# Reshaping an antibody interface on a Thiothrix endonuclease domain

The target is an endonuclease domain-containing protein from Thiothrix, possibly one domain of a larger chain.

Target sequence: MHRDLARNLRKNMTTPEQQLWATLRKRQLDGYRFRRQTPLGRYIADFVCLEARLVIELDGNHHHNQQGYDHERNHWMQQQNFRVLRFWNYEIQRHPETIIQQIRQALHHQS

Starting antibody Fv: VH: QVQLVQSGAEVKKPGASVKVSCKASGYTFTLHPLHWVRQAPGQGLEWMGTIIAYNGKANYAQKFQGRVSMTRDTSTSTVYMELSSLRYEDTAVYYCARLPLGISYTNVNDPDYRQSYWGQGTLVTVSS VL: QSVLTQPASVSGSPGQSITISCTGTSSDIDAGEPVSWYQQHPGKAPKLMIYEVSKRPSGVSSRFSGSKSGNTASLTISGLQAEDEADYYCFSPGKGDTDVFGGGTKLTVL

Folding the sequences together gives this model.
Amino acid sequence: MHRDLARNLRKNMTTPEQQLWATLRKRQLDGYRFRRQTPLGRYIADFVCLEARLVIELDGNHHHNQQGYDHERNHWMQQQNFRVLRFWNYEIQRHPETIIQQIRQALHHQS
Amino acid sequence: QVQLVQSGAEVKKPGASVKVSCKASGYTFTLHPLHWVRQAPGQGLEWMGTIIAYNGKANYAQKFQGRVSMTRDTSTSTVYMELSSLRYEDTAVYYCARLPLGISYTNVNDPDYRQSYWGQGTLVTVSS
Amino acid sequence: QSVLTQPASVSGSPGQSITISCTGTSSDIDAGEPVSWYQQHPGKAPKLMIYEVSKRPSGVSSRFSGSKSGNTASLTISGLQAEDEADYYCFSPGKGDTDVFGGGTKLTVL
């Protein structure tokens, strides 16, 4: 039951996720490889480039944004040397070219 | 130290066009869209449109479709708004603005995404 | 085109809390749309007070809070002070890759 539900959720991306994936897949963005719905420890990253250690997360509007969960998640990600770039879903739909440039800059200006 | 500096006040006759400039500094110009917002005397804020600095694509409020053109020059980090077929009611202060993006980045506590930056405004007066 | 409706004016006494509403249709303000609030004093450019419904930018007093329920966003100012007297505008995505300001609310501190 839970495995089938989790697998089905991984197969059924939202429209903003589909739009972003269409741009990231197949090394289209400056040769970097992205993976989607990728387990990282106990968390699942929406998108990750392991080479650049960059996680990309899409936030849904009005989803409960639990500060404690986000703090624990970000802390764990930092301990693993990941950077997290998070976008509101609306931004992908409204300003896709701007969002792609933000991702490109994060990929090229690794700290 | 983000700055948006606009061109000076203009007086135009009905039927003419006006082109207002907005020079950006203190940030990477191509990473942020810029908005144009006007305010007629004693009236509220009116969104006119947004230009994507990276590629020059613009979206306009329906009211201004066909009369407004927004462009940019990446080499000078400048955006332009041109309003044609001017009418008496186009008398207003015209602002360029960089408004917040719904972005968060854990390695950089960058308040830049979570602020608004406004030009000083450009008064355009339409009179005969 | 999209319309965000605000009361034309609200007033309060120093130390009180006031709330300014911003109402759209379900297609203009819904669960998925960010809402921002701007303060404008006479002769000055607007200042961002709230973004993404309820978040405050750096330098904005915690007396300002935002919320959204259904098709209505709200700006609440607690501990009202004379300096809060200004015009307040909500701002939200509209239809067709457009954006929209509310009509504005003049806040008077009595």

The site spans a strand from Arg83 to Trp88 and the helical surface from Tyr90 to Ala106. Numbering is sequential along each chain; binder residues are marked VH or VL, and unmarked residues are the target's. All structures and outcomes here come from a prediction model, with no binding measured.

## 1. VH G102F and N107K

In CDR-H3, VH Gly102 hydrogen-bonds through its backbone to Trp88 and Glu91, while VH Asn107 rests against Arg83. The design scores below the starting antibody, which remains the current lead.

The phenylalanine keeps those bonds and packs on both partners, and the lysine reaches the Ser111 backbone. Crowding, or a positive charge beside Arg83, may outweigh these gains.

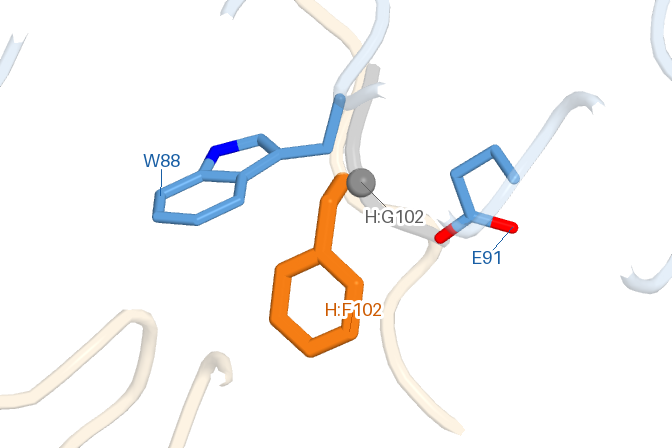
VH G102F beside Trp88 and Glu91, with the old side chain gray, the new one orange and target residues blue. The close-ups each come from a single predicted structure, whose polar contacts are dashed; the text counts only contacts that most of the models share.

## 2. VH H32F and P33Y

In CDR-H1, VH His32 grazes Gln102, and VH Pro33 grazes His95 and Thr98. This pair outperforms the current lead in silico and is carried forward.

The phenylalanine stays peripheral, but the tyrosine packs against Glu91, His95 and Thr98 and hydrogen-bonds to Glu91. Filling that space plausibly helps, though neither edit is tested alone.

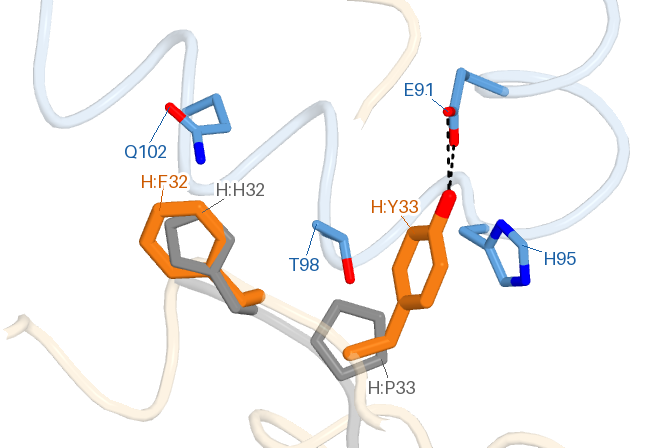
VH P33Y and H32F with Glu91, His95, Thr98 and Gln102.

## 3. VH Y54W and VL D99E

VH Tyr54, in CDR-H2, lies against Gln101; VL Asp99, in CDR-L3, forms a salt bridge with Arg94. By the model, the design is far less likely to bind.

The glutamate keeps the bridge and the tryptophan adds Glu97, but the Fv shifts and VH Leu31 loses its packing on Gln101 and Gln102. Either larger side chain could be displacing it.

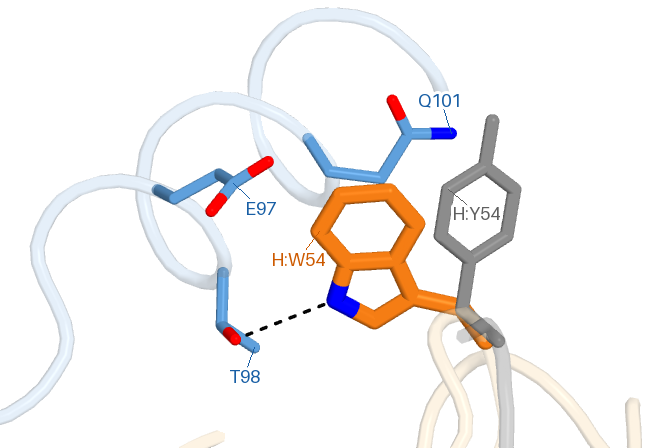
VH Y54W near Glu97, Thr98 and Gln101, with the old binder laid onto the new pose.

## 4. VH S104T and VL T98N

VH Ser104 pairs backbone to backbone with Arg86, and the VL Thr98 backbone bonds to Arg94. The result scores below the current lead.

The asparagine preserves its bond, but VH Thr104 loses the strand pairing and leans on Gln102 as the pose moves. A branched side chain may fit poorly here.

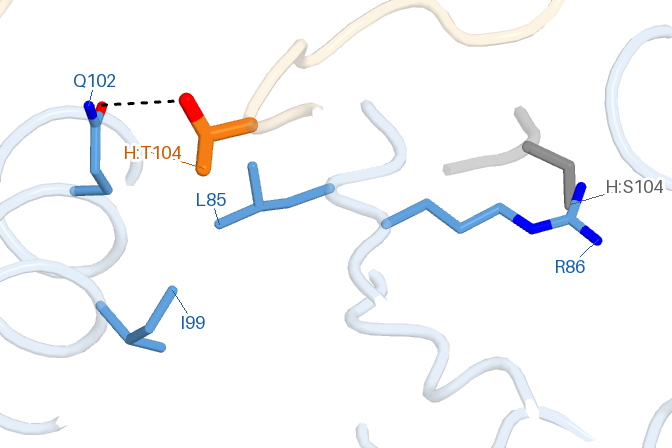
VH S104T with Leu85, Arg86, Ile99 and Gln102, the old binder superposed on the new pose.

## 5. VH Y54A

This edit removes the VH Tyr54 ring that lies against Gln101. It outperforms the current lead in silico and is kept.

The alanine packs on Glu97 instead. The ring is evidently dispensable, and a small residue may let CDR-H2 settle more comfortably against the helix.

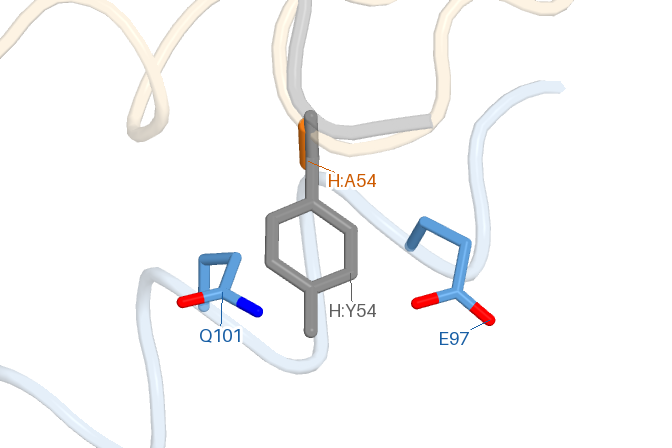
VH Y54A beside Glu97 and Gln101.

## 6. VH I103V and T106V

VH Ile103 packs on Phe87 and Gln102. VH Thr106 touches Asn74, bonds through its backbone to Gln78, and engages the Val84 backbone with both main chain and hydroxyl. The design scores far below the current lead.

VH Val103 keeps both partners, while VH Val106 holds only Val84, without the hydroxyl bond. The pose shifts, so lost polar anchoring may contribute.

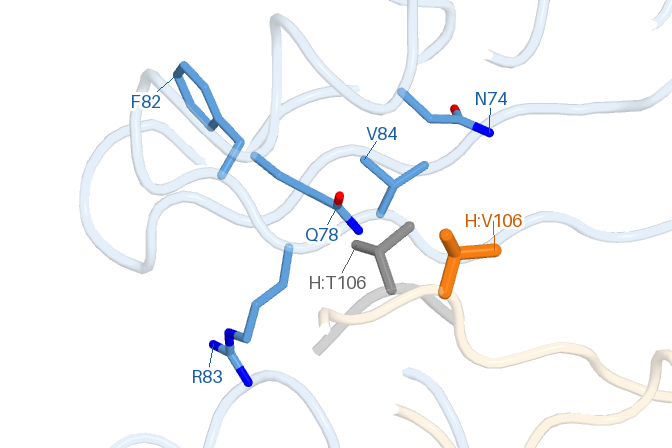
VH T106V among Asn74, Gln78, Phe82, Arg83 and Val84.

## 7. VH L31T and I103V

VH Leu31 packs on Gln101, Gln102 and Gln105, with a backbone bond to Gln102; VH Ile103 sits on Phe87 and Gln102. Shortening both makes binding far less likely, by the model.

In the shifted pose, the threonine has no steady contact and the valine trades its packing for a backbone bond to Glu91. Trimming two hydrophobic contacts together may loosen the fit.

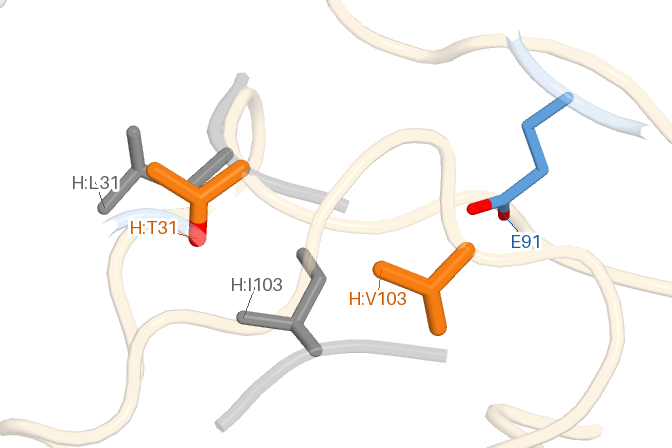
VH I103V and L31T, with Glu91 drawn and the old binder laid onto the new pose.

## 8. VH T106V and VL D97N

VH Thr106 contacts Asn74, Gln78 and Val84, whereas VL Asp97 only brushes Arg94. The combination underperforms badly in silico.

The asparagine packs on Arg94, but the valine retains only its backbone pairing with Val84, and the Fv moves. Losing either the hydroxyl or a negative charge near Arg94 could matter.

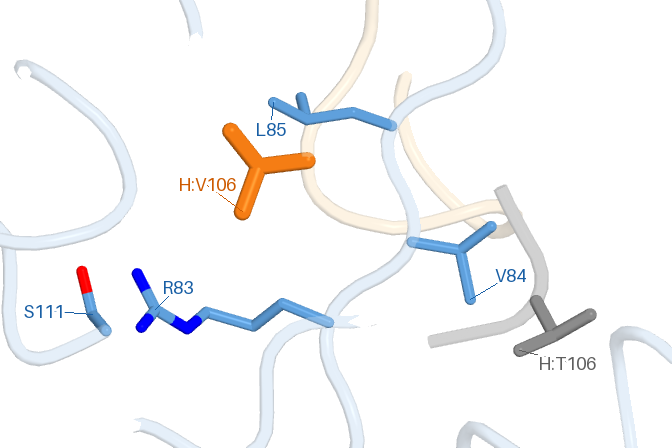
VH T106V with Arg83, Val84, Leu85 and Ser111, the old binder superposed on the new pose.

## 9. VH L31T and VL D97N

VH Leu31 lies across the three helix glutamines, and VL Asp97 skirts Arg94. This design lands far below the current lead.

Again the asparagine packs on Arg94, but the pose shifts, the threonine disengages and CDR-H2 loses its packing on Glu97. The contacts cannot tell us which edit starts the movement.

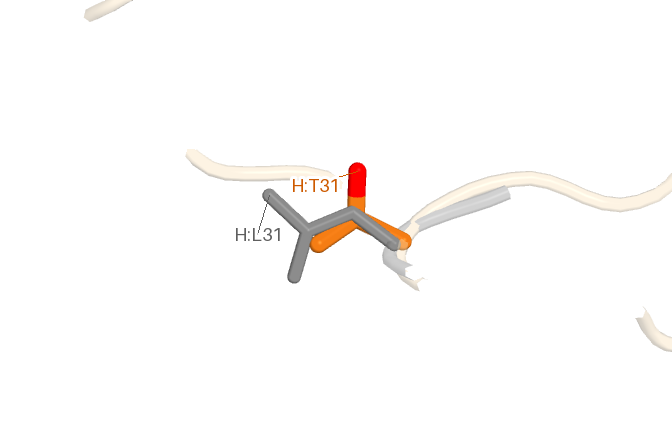
VH L31T, with the old binder laid onto the new pose and no target residue close enough to draw.

## 10. VH T30Q and L31N

VH Thr30 grazes Gln101, next to the VH Leu31 contacts with Gln101, Gln102 and Gln105. The model finds this design much less likely to bind.

Both new amides only skim the helix, and in the altered pose VH Tyr33 leaves Thr98. Polar groups facing glutamines apparently do not guarantee hydrogen bonds that replace lost packing.

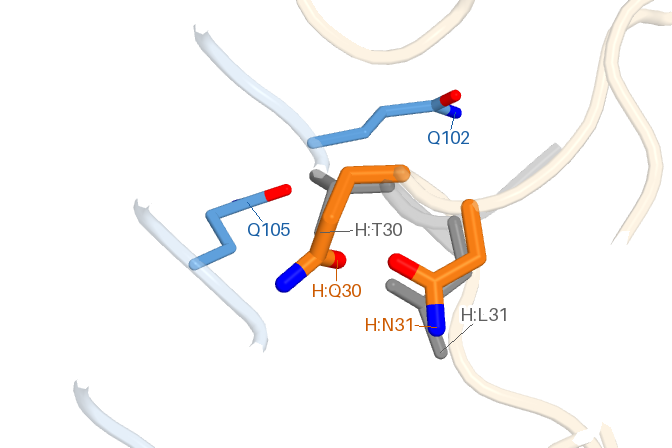
VH L31N and T30Q near Gln102 and Gln105, the old binder superposed on the new pose.

## 11. VH T106V

Here the only change swaps a hydroxyl for a methyl at VH Thr106, which contacts Asn74, Gln78 and Val84. It scores far below the current lead.

The valine keeps the Val84 backbone pairing and packs on Arg86, but the pose shifts and VH Leu31 loses Gln101 and Gln102. In this background, the hydroxyl seems to help hold the whole Fv in place.

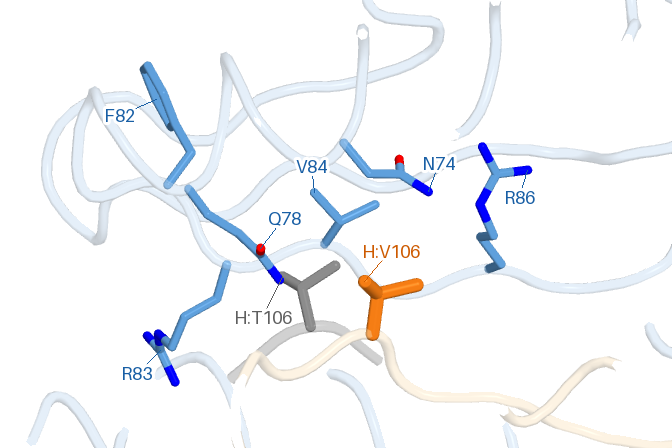
VH T106V with Asn74, Gln78, Phe82, Arg83, Val84 and Arg86.

## 12. VH P111S and Y113L

Late in CDR-H3, VH Pro111 has no steady target contact, while VH Tyr113 packs on and hydrogen-bonds to Gln102. The design scores above the current lead and replaces it.

Neither new residue holds the target, so contacts do not explain the gain. Perhaps the loop adopts its bound shape more easily.

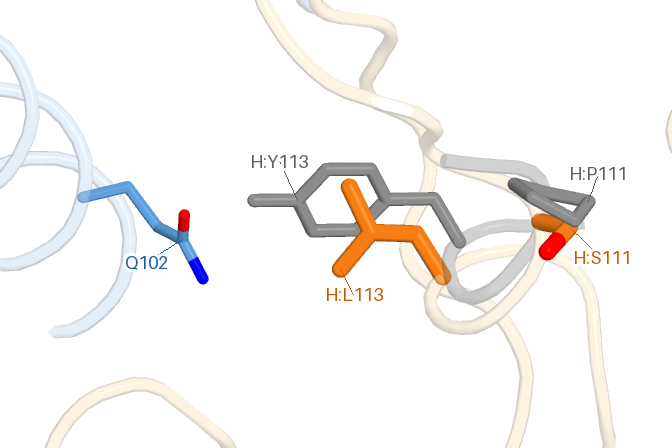
VH Y113L and P111S, shown with Gln102.

## 13. VH T106V

The valine edit returns in the revised loop, where VH Thr106 packs on Asn74, Gln78 and Val84 and retains its hydrogen bonds. It scores about level with the current lead and is not adopted.

The valine packs on Asn74, Val84 and Arg86, keeps the Val84 backbone pairing, and leaves the pose intact. The revised loop appears less dependent on the hydroxyl.

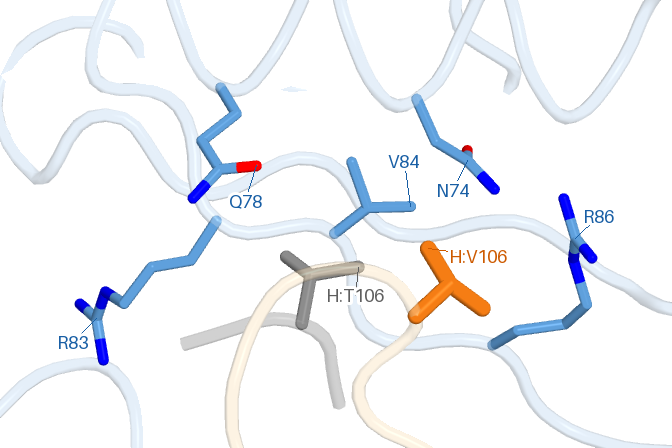
VH T106V beside Asn74, Gln78, Arg83, Val84 and Arg86.

## 14. VH T50L and VL D99R

VH Thr50 lightly touches His95, and VL Asp99 makes the salt bridge to Arg94. In silico, the design underperforms by a wide margin.

The leucine packs on His95, but the new arginine puts a positive charge beside Arg94, and the pose shifts. Repulsion is the likeliest cause, although the leucine may contribute.

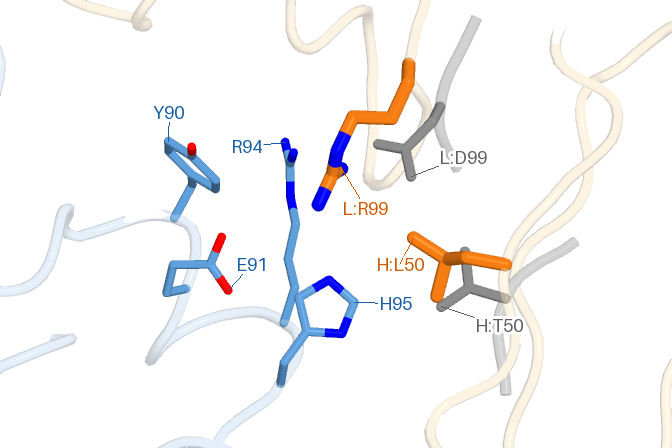
VL D99R and VH T50L with Tyr90, Glu91, Arg94 and His95.

## 15. VH L31T and V108I

VH Leu31 covers Gln101, Gln102 and Gln105, while VH Val108 makes no steady contact. By the model, the design is more likely to bind, and it becomes the current lead.

This time the threonine preserves all the leucine's contacts, and the isoleucine packs on Arg83 and Leu85. VH Thr28 gains a hydrogen bond to Gln105 and VH Asn55 one to Glu97, while VH Tyr105 leaves Leu85 and Ala106. The new packing or the revised CDR-H3 may explain why threonine now fits.

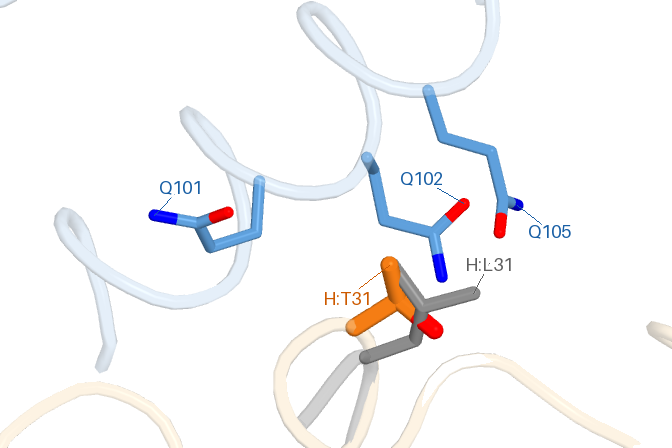
VH L31T against Gln101, Gln102 and Gln105.

## What the target wants

Design 15 is the best overall and scores far above the start, with a confidently predicted interface. It carries VH L31T, H32F, P33Y, Y54A, V108I, P111S and Y113L, with VL unchanged.

Final sequence: VH: QVQLVQSGAEVKKPGASVKVSCKASGYTFTTFYLHWVRQAPGQGLEWMGTIIAANGKANYAQKFQGRVSMTRDTSTSTVYMELSSLRYEDTAVYYCARLPLGISYTNINDSDLRQSYWGQGTLVTVSS VL: QSVLTQPASVSGSPGQSITISCTGTSSDIDAGEPVSWYQQHPGKAPKLMIYEVSKRPSGVSSRFSGSKSGNTASLTISGLQAEDEADYYCFSPGKGDTDVFGGGTKLTVL

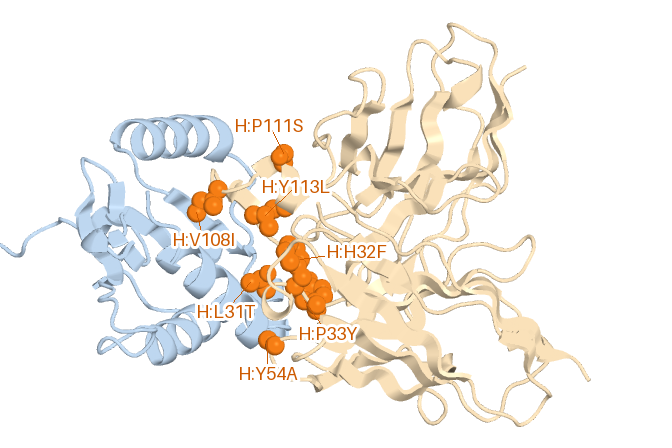
The final complex, with the target pale blue, the binder pale orange and changed side chains as orange spheres.

The predictions favor a CDR-H3 that pairs its backbone with Val84, Arg86 and Trp88. That means keeping glycine at VH 102, serine at VH 104 and asparagine at VH 107, with isoleucines at VH 103 and 108 covering Phe87 and Leu85. Threonine is the safer choice at VH 106, since valine is tolerated only in the revised loop.

Along the helices, they favor tyrosine at VH 33 against Glu91, His95 and Thr98, a small residue at VH 54 beside Glu97, and aspartate at VL 99 opposite Arg94. VH 31 should pack across the glutamines, as leucine does and threonine can in the right setting.

The predictions argue against bulk at VH 54, a positive charge facing Arg94, and edits that add local contacts while pulling CDR-H1 off the helix. Several preferences rest on paired edits, and even a conservative substitution can fare differently once the surrounding loop changes.